Designing a minibinder against a trigger factor C-terminal domain

The starting design is an 85-residue minibinder aimed at a trigger factor C-terminal domain-containing protein from a Clostridia bacterium.

Target: MTWEDYYDKCSDWAISTQVSKISQITDFGSSDQVWEIAQDYMDGKAASRLIRKAVAAGVHFTGEEIEEMLYYADMDSVNQAVKAAVLPLTEDQIFTFQGIIDDDILAEVARESGVNLDADEFERETDPQETPKERRKRHRKEFWTGAAETMMIDLFIDDFFGNRKDK

Starting design: MLKVKRSKSGNLWVKLKFEDRVVSIIREADGKVKLQVIYIGDGYIRASDIAEVLDREEQLAFLKANGLSEESAEEVVRRFEEALR

The two are predicted to dock like this:
Amino acid sequence: MTWEDYYDKCSDWAISTQVSKISQITDFGSSDQVWEIAQDYMDGKAASRLIRKAVAAGVHFTGEEIEEMLYYADMDSVNQAVKAAVLPLTEDQIFTFQGIIDDDILAEVARESGVNLDADEFERETDPQETPKERRKRHRKEFWTGAAETMMIDLFIDDFFGNRKDK
Amino acid sequence: MLKVKRSKSGNLWVKLKFEDRVVSIIREADGKVKLQVIYIGDGYIRASDIAEVLDREEQLAFLKANGLSEESAEEVVRRFEEALR
Repeated sequence: MTWEDYYDKCSDWAISTQVSKISQITDFGSSDQVWEIAQDYMDGKAASRLIRKAVAAGVHFTGEEIEEMLYYADMDSVNQAVKAAVLPLTEDQIFTFQGIIDDDILAEVARESGVNLDADEFERETDPQETPKERRKRHRKEFWTGAAETMMIDLFIDDFFGNRKDK
Repeated sequence: MLKVKRSKSGNLWVKLKFEDRVVSIIREADGKVKLQVIYIGDGYIRASDIAEVLDREEQLAFLKANGLSEESAEEVVRRFEEALR
């Protein structure tokens, strides 16, 4: 089915049916329409699936749309969206994505956007002084923190879905 | 990982990456300080809301509320204070 058919008809279907029909979409409309529908699923897996299919079909999401994906979409979808983003990205958008998406993808889009990622004067002062033993000790501590934060992530997911009802 | 960037808009960005999350501290040109914690574990990205914070106590409270230990939150704030110098 064409994007126009899907976009016009999807409100007649339950969300589960809208999601099951993603595979039948043969072309896509604008990035803002695609992102609107992805958000309306209120389901990060479903949104991510639509985003990936749209990117594969040649949709280019804006930096602003991709910033919103950080609240909702999975890692693979955000990486693909950034790689195919509408360029240039702003310097602040590129700094937002730094550390989150694949370093190689970010380096490519930063270069194409005229942003210098390597001008960081403080990066090297923290890593060279850490011994392997200190690294293992820090990693163990971060593991225990991560277990507690996994429980907090469940709370964030619930708050995220609840807070997105007004969209 | 620790990265410090100064944007053309006058923002100072400090980013710290842990195994499963990224912490961003942004000092805007007007002196406002904003924090965000982004979870990146298990194939998910989940950003916290961006919080405007006034002082060190609010920074620590926000970081701990978003899953950092007291020790990790203190380290983040210490690195931010160093970057402001």

The binder lays its strands across the target's Phe95 to Ile100, while a loop reaches the target's Leu70 to Val78. Every structure and binding outcome here is computed, not measured. Each variant makes swaps in the current lead, initially the starting design, and is compared with it.

Binder Lys3 rests against the target's Gln98 and Glu123. Does lysine 3 to isoleucine make the binder stickier? Yes, it is predicted to be stickier, and becomes the current lead. Ile3 keeps only the Gln98 contact, but the binder shifts and its Lys5 forms a salt bridge with target Asp120. That bridge, or isoleucine's preference for strands, may outweigh the hydrogen bonds lost to target Asp92.

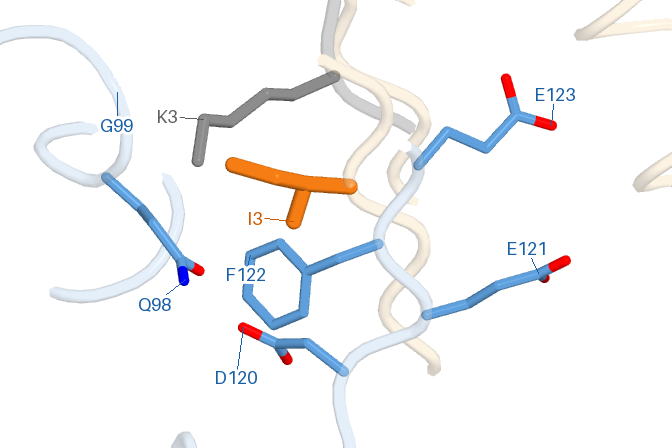
Lysine 3 to isoleucine near target Gln98 and Glu123, with the old side chain gray, the new one orange and target residues blue. The close-ups each come from a single predicted structure, whose polar contacts are dashed; the text follows the consensus of the predictions, so the two can differ.

Besides pairing with target Asp120, binder Lys5 touches target Phe95 and hydrogen-bonds to the Leu117 backbone. Does lysine 5 to arginine retain, exceed or fall short of the lead's binding? It roughly retains predicted binding, so the lead stands. Arg5 keeps Phe95 and Leu117 and trades the salt bridge for a hydrogen bond to target Gln98, apparently an even exchange.

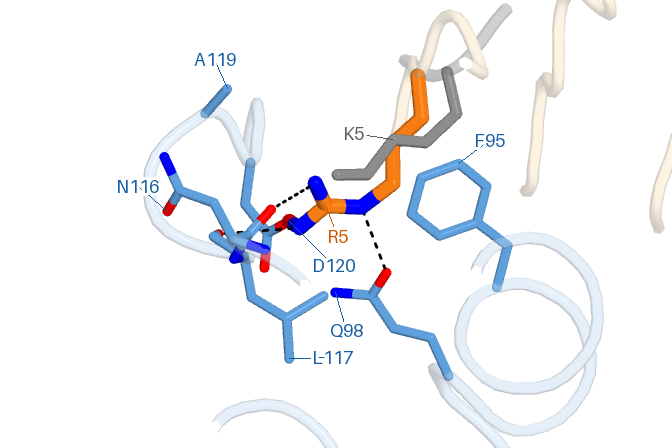
Lysine 5 to arginine near target Phe95, Gln98, Leu117 and Asp120.

Binder Ile45 nestles among the target's Leu70, Met75, Val78 and Ile100, and binder Arg46 grazes Leu70 and Tyr71. Would I regret ordering lysine 5 to tryptophan, isoleucine 45 to asparagine and arginine 46 to phenylalanine? Probably; predicted binding gets far worse. On the target, Trp5 keeps only Phe95, Asn45 only Met75, and Phe46 just brushes Tyr71. Polar asparagine seems ill-suited to a greasy patch, though any of these swaps could contribute.

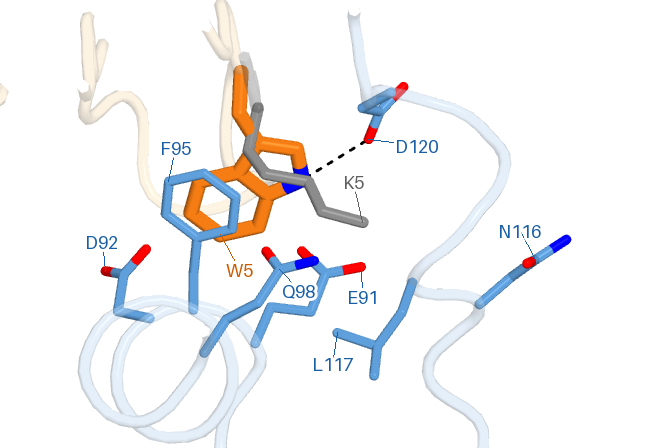
Lysine 5 to tryptophan near target Phe95, Leu117 and Asp120.

Binder Tyr39 lies against target Phe143. How does tyrosine 39 to aspartate change binding? It severely erodes predicted binding. Asp39 finds no steady partner, and binder Lys5 loses its salt bridge. A small, charged group is probably a poor substitute for a ring beside a nonpolar residue.

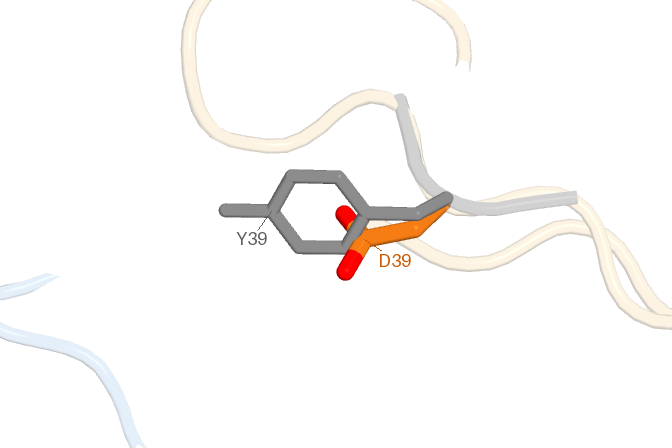
Tyrosine 39 to aspartate, with the old binder laid onto the new pose and no target residue close enough to draw.

Binder Glu19 and Arg21 have no steady target contact, while binder Ile38 meets target Ile100. Will the target be held less tightly after glutamate 19 to leucine, arginine 21 to asparagine and isoleucine 38 to methionine? Yes, much less tightly in the prediction. Leu19 stays unengaged, Asn21 skims target Thr150 and Met38 still meets Ile100. Binder Ala47 loses its backbone hydrogen bond to target Leu70, which may matter, but no single swap can be blamed.

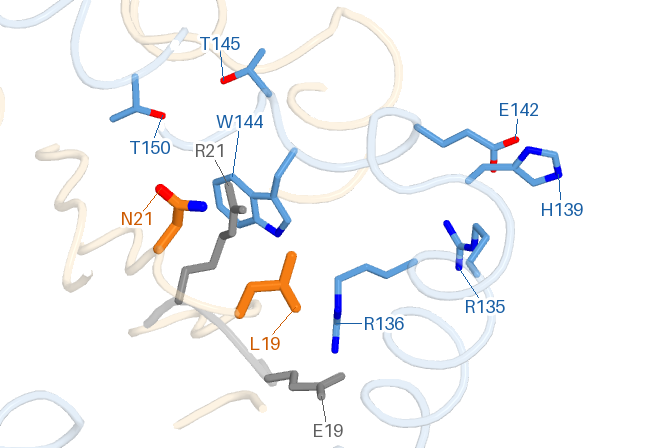
Arginine 21 to asparagine and glutamate 19 to leucine near target Trp144 and Thr150.

Binder Asp20 has no steady target partner, Ile38 touches target Ile100, and Arg79 forms a salt bridge with target Glu123. Would you expect aspartate 20 to asparagine, isoleucine 38 to methionine and arginine 79 to lysine to destabilise the complex? Yes, it is likely much destabilised. Asn20 grazes target Thr150 and Met38 adds target Leu70, but Lys79 loses the bridge. That loss or methionine's flexibility could be responsible.

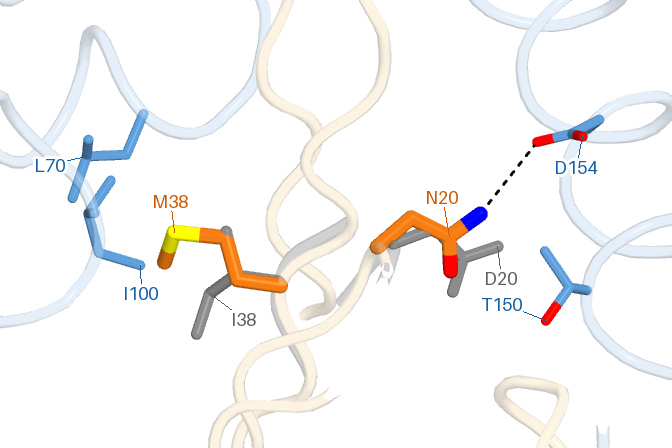
Isoleucine 38 to methionine and aspartate 20 to asparagine near target Leu70, Ile100 and Thr150.

Binder Gln36 hydrogen-bonds to target Tyr71. Does glutamine 36 to asparagine make the binder stickier? No, it is modelled as less sticky. Asn36 has no steady target contact. It offers the same amide one carbon shorter, and presumably cannot reach the tyrosine.

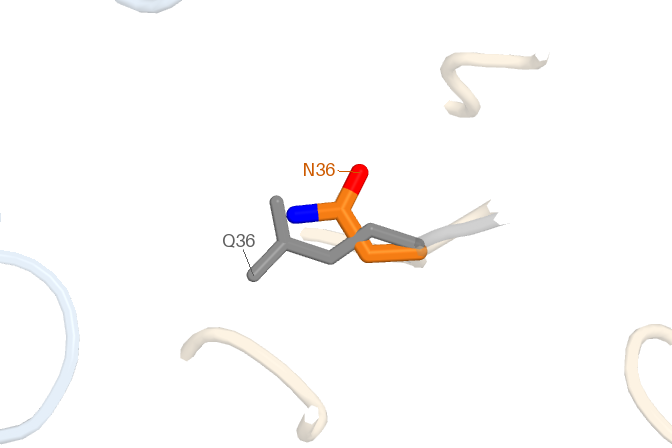
Glutamine 36 to asparagine, with the old binder laid onto the new pose and no target residue close enough to draw.

Binder Ser7 sits against target Phe95, while binder Ala51 and Val53 make no steady target contact. How does serine 7 to lysine, alanine 51 to tyrosine and valine 53 to tryptophan compare with the lead? Its predicted binding falls far short. Lys7 forms salt bridges with target Glu91 and Asp92, but binder Lys8 loses its backbone hydrogen bond to Glu91. Neither new ring engages the target, and their bulk may disturb the binder's fold.

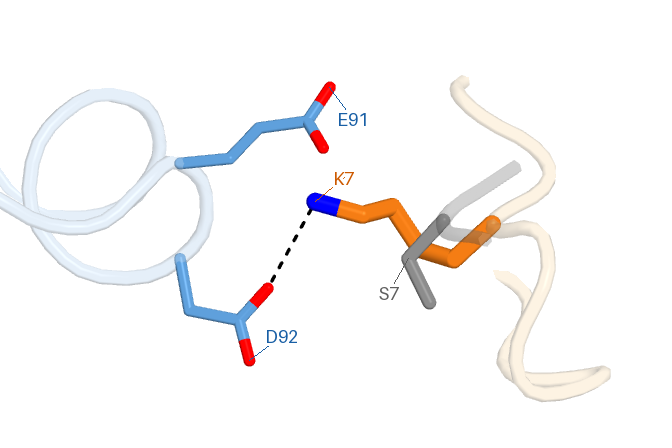
Serine 7 to lysine near target Glu91 and Asp92.

Binder Lys15 hydrogen-bonds to the backbone of target Phe95, Thr96 and Gln98. Is lysine 15 to serine an order I would regret? Probably; computed binding is far worse. Ser15 makes no steady target contact. Lysine's long arm likely delivers a positive charge to backbone oxygens beyond serine's reach, and new hydrogen bonds to target Asp92 elsewhere do not compensate.

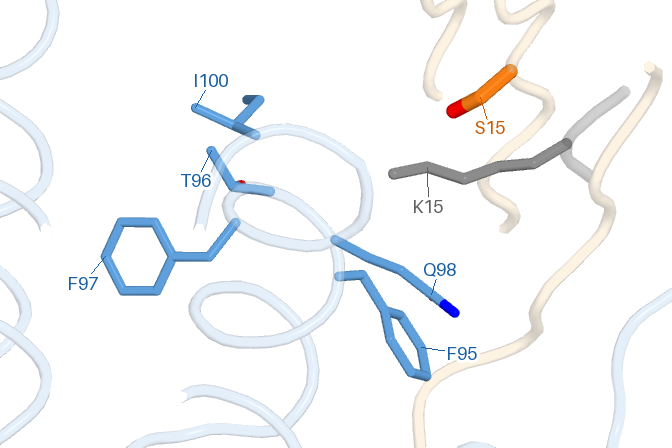
Lysine 15 to serine near target Phe95, Thr96 and Gln98.

Binder Lys5 holds the target's Phe95, Leu117 and Asp120, Val22 touches target Ile100, and Ile40 touches target Met75. What do lysine 5 to leucine, valine 22 to leucine and isoleucine 40 to proline do to binding? They erode it, the prediction says. Leu5 lies against target Phe95, Gln98 and Ala119 without lysine's polar links, Leu22 moves to target Gly99, and Pro40 only brushes target Trp144. The cost may be shared between lost polar links and lost hydrophobic packing.

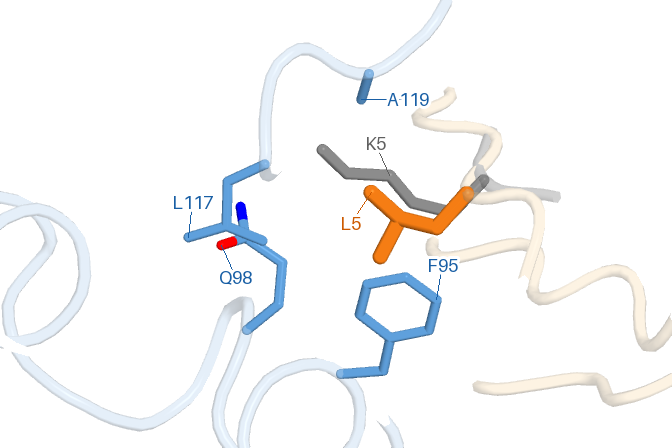
Lysine 5 to leucine near target Phe95, Gln98, Leu117 and Ala119.

Binder Ile45 fills the patch formed by target Leu70, Met75, Val78 and Ile100. Will isoleucine 45 to methionine loosen the hold on the target? Yes, the predicted hold is looser. Met45 touches the same residues, so the contacts do not explain this. Perhaps stiffer, branched isoleucine fits more snugly.

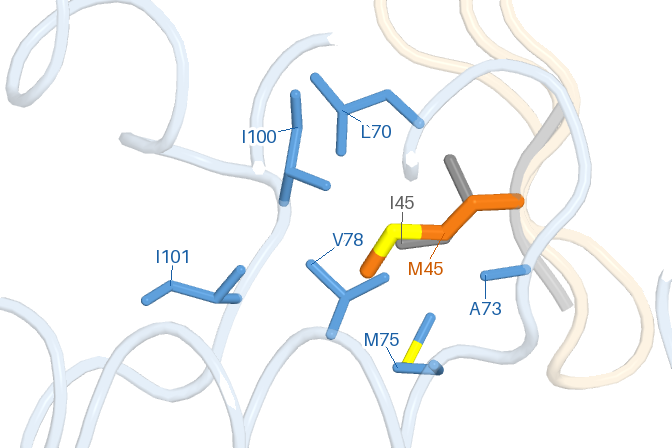
Isoleucine 45 to methionine among target Leu70, Met75, Val78 and Ile100.

Binder Lys17 hydrogen-bonds to the backbone of target Gly99, Arg21 has no steady target partner, and Gln36 bonds to target Tyr71. Would lysine 17 to serine, arginine 21 to tryptophan and glutamine 36 to tryptophan destabilise the complex? Yes, it is predicted to be less stable. Trp36 keeps the Tyr71 bond and adds packing against target Leu70 and Thr96, Trp21 stays unengaged, and Ser17 merely grazes Gly99. The lost backbone bond is a plausible but untested cause.

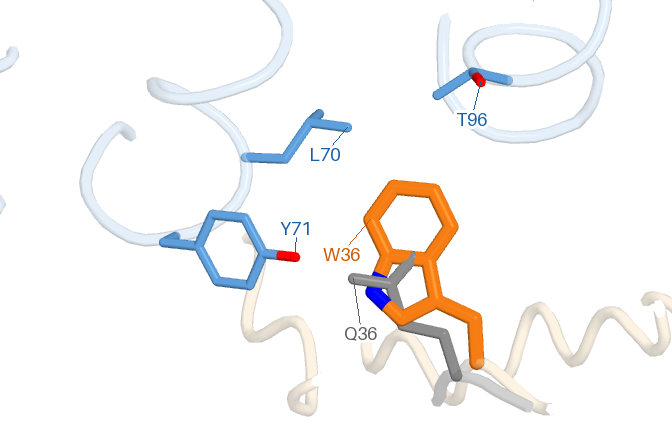
Glutamine 36 to tryptophan near target Leu70, Tyr71 and Thr96.

Binder Asp42 skims target Phe143, Asp49 has no steady target contact, and Arg79 pairs with target Glu123. Do aspartate 42 to glutamate, aspartate 49 to valine and arginine 79 to lysine make the binder stickier? No, it is computed to be far less sticky. Glu42 still skims Phe143 and Val49 brushes target Ile153. Lys79 again loses the bridge and now sits near the like-charged target Arg124, making it a suspect, though it is never tried alone.

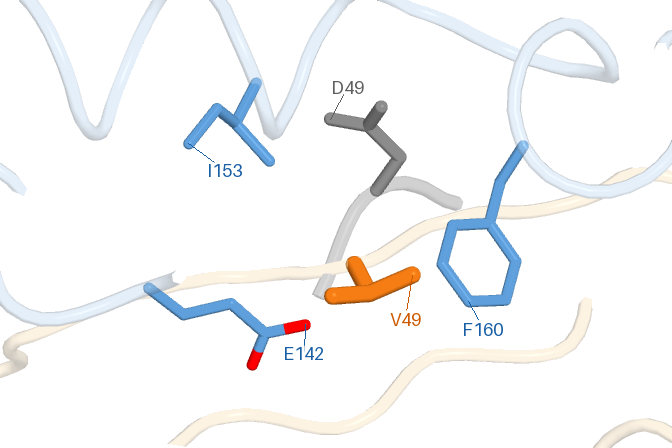
Aspartate 49 to valine near target Glu142, Ile153 and Phe160.

Binder Ile3 touches target Gln98, Ile38 touches target Ile100, and Tyr44 grazes target Asp74 and Met75. Does isoleucine 3 to leucine, isoleucine 38 to valine and tyrosine 44 to phenylalanine retain, exceed or fall short of the lead's binding? Its predicted binding exceeds the lead's, and all three swaps carry forward. Leu3 and Val38 keep the same partners, and Phe44 still grazes Met75. Such similar contacts neither explain the gain nor single out one swap.

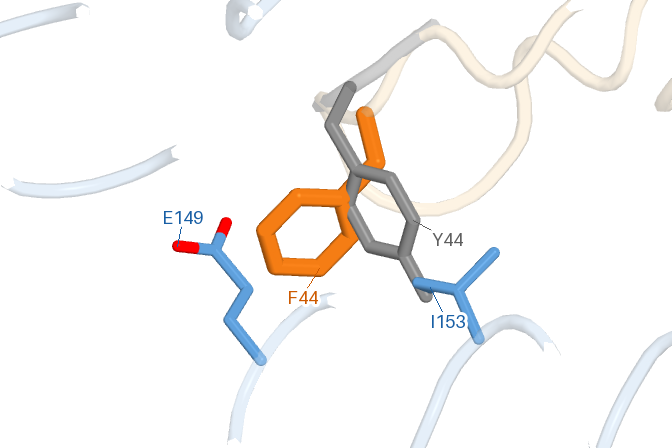
Tyrosine 44 to phenylalanine near target Glu149 and Ile153.

Binder Gly67, in a loop, makes no steady target contact. Would I regret ordering glycine 67 to phenylalanine? Not really; predicted binding is about unchanged, and the lead stays. Phe67 finds no steady partner either. Packing gained on target Phe122 may offset what binder Ile40 and Ile45 lose as the binder shifts.

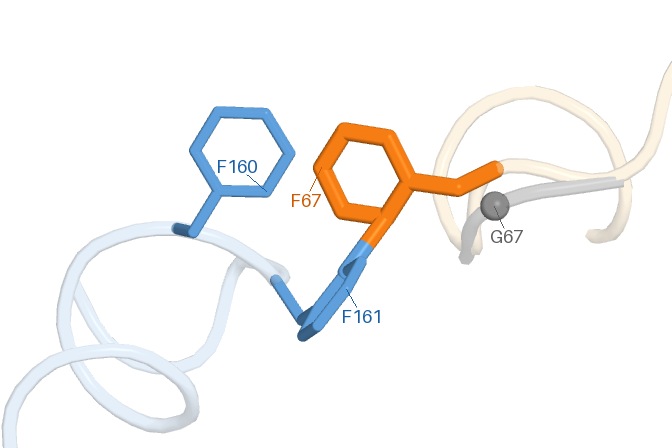
Glycine 67 to phenylalanine near target Phe160 and Phe161.

In the current lead, binder Arg46 lies against target Trp144. How does arginine 46 to tyrosine change binding? It sharply erodes modelled binding. Tyr46 leaves Trp144 and only brushes target Leu70. Arginine's reach and charge may suit this acidic target better than a ring does, consistent with the earlier variant carrying phenylalanine here.

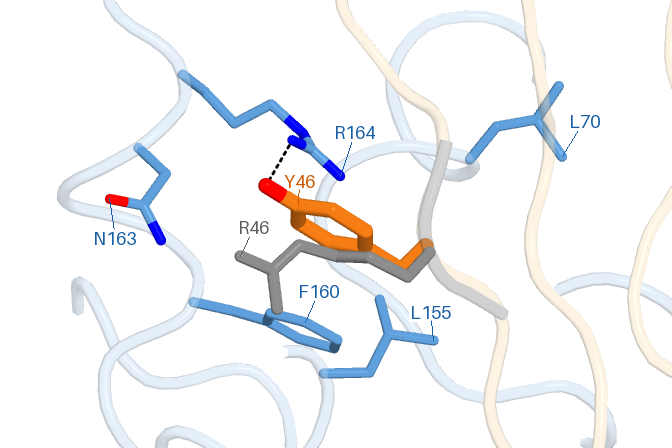
Arginine 46 to tyrosine near target Leu70, Leu155 and Phe160.

The best design overall carries Leu3, Val38 and Phe44. It is predicted to bind far better than the starting design, with a confidently modelled interface.

Final design: MLLVKRSKSGNLWVKLKFEDRVVSIIREADGKVKLQVVYIGDGFIRASDIAEVLDREEQLAFLKANGLSEESAEEVVRRFEEALR

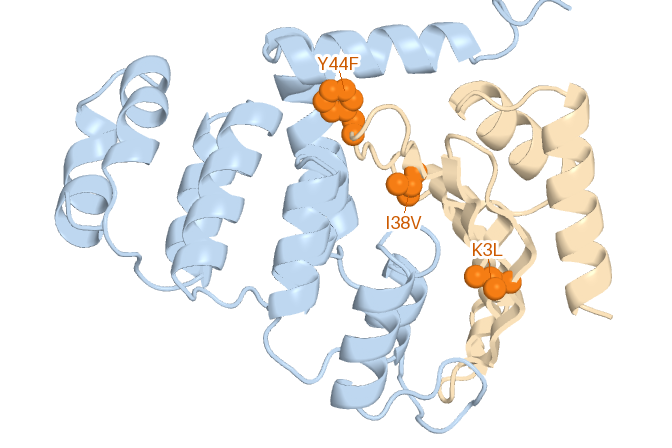
The final complex, with the target pale blue, the binder pale orange and side chains that differ from the start as orange spheres.

Against this target, the predictions favor long polar side chains that reach their partners: binder Lys15 for the target backbone at Phe95, Thr96 and Gln98, Gln36 for target Tyr71, and lysine or arginine at binder position 5 for the target's Leu117 backbone. They also favor keeping binder Tyr39 and Arg46 and, on weaker evidence, Lys17 and Arg79.

For nonpolar contacts, they favor branched side chains: binder Ile45 in the target's Leu70, Met75, Val78 and Ile100 patch, valine or isoleucine at binder position 38 against Ile100, and leucine or isoleucine at binder position 3 beside target Gln98. They argue against shortening binder residues 15 and 36, putting methionine at 45, aspartate at 39 or a ring at 46, and adding bulky rings that never reach the target.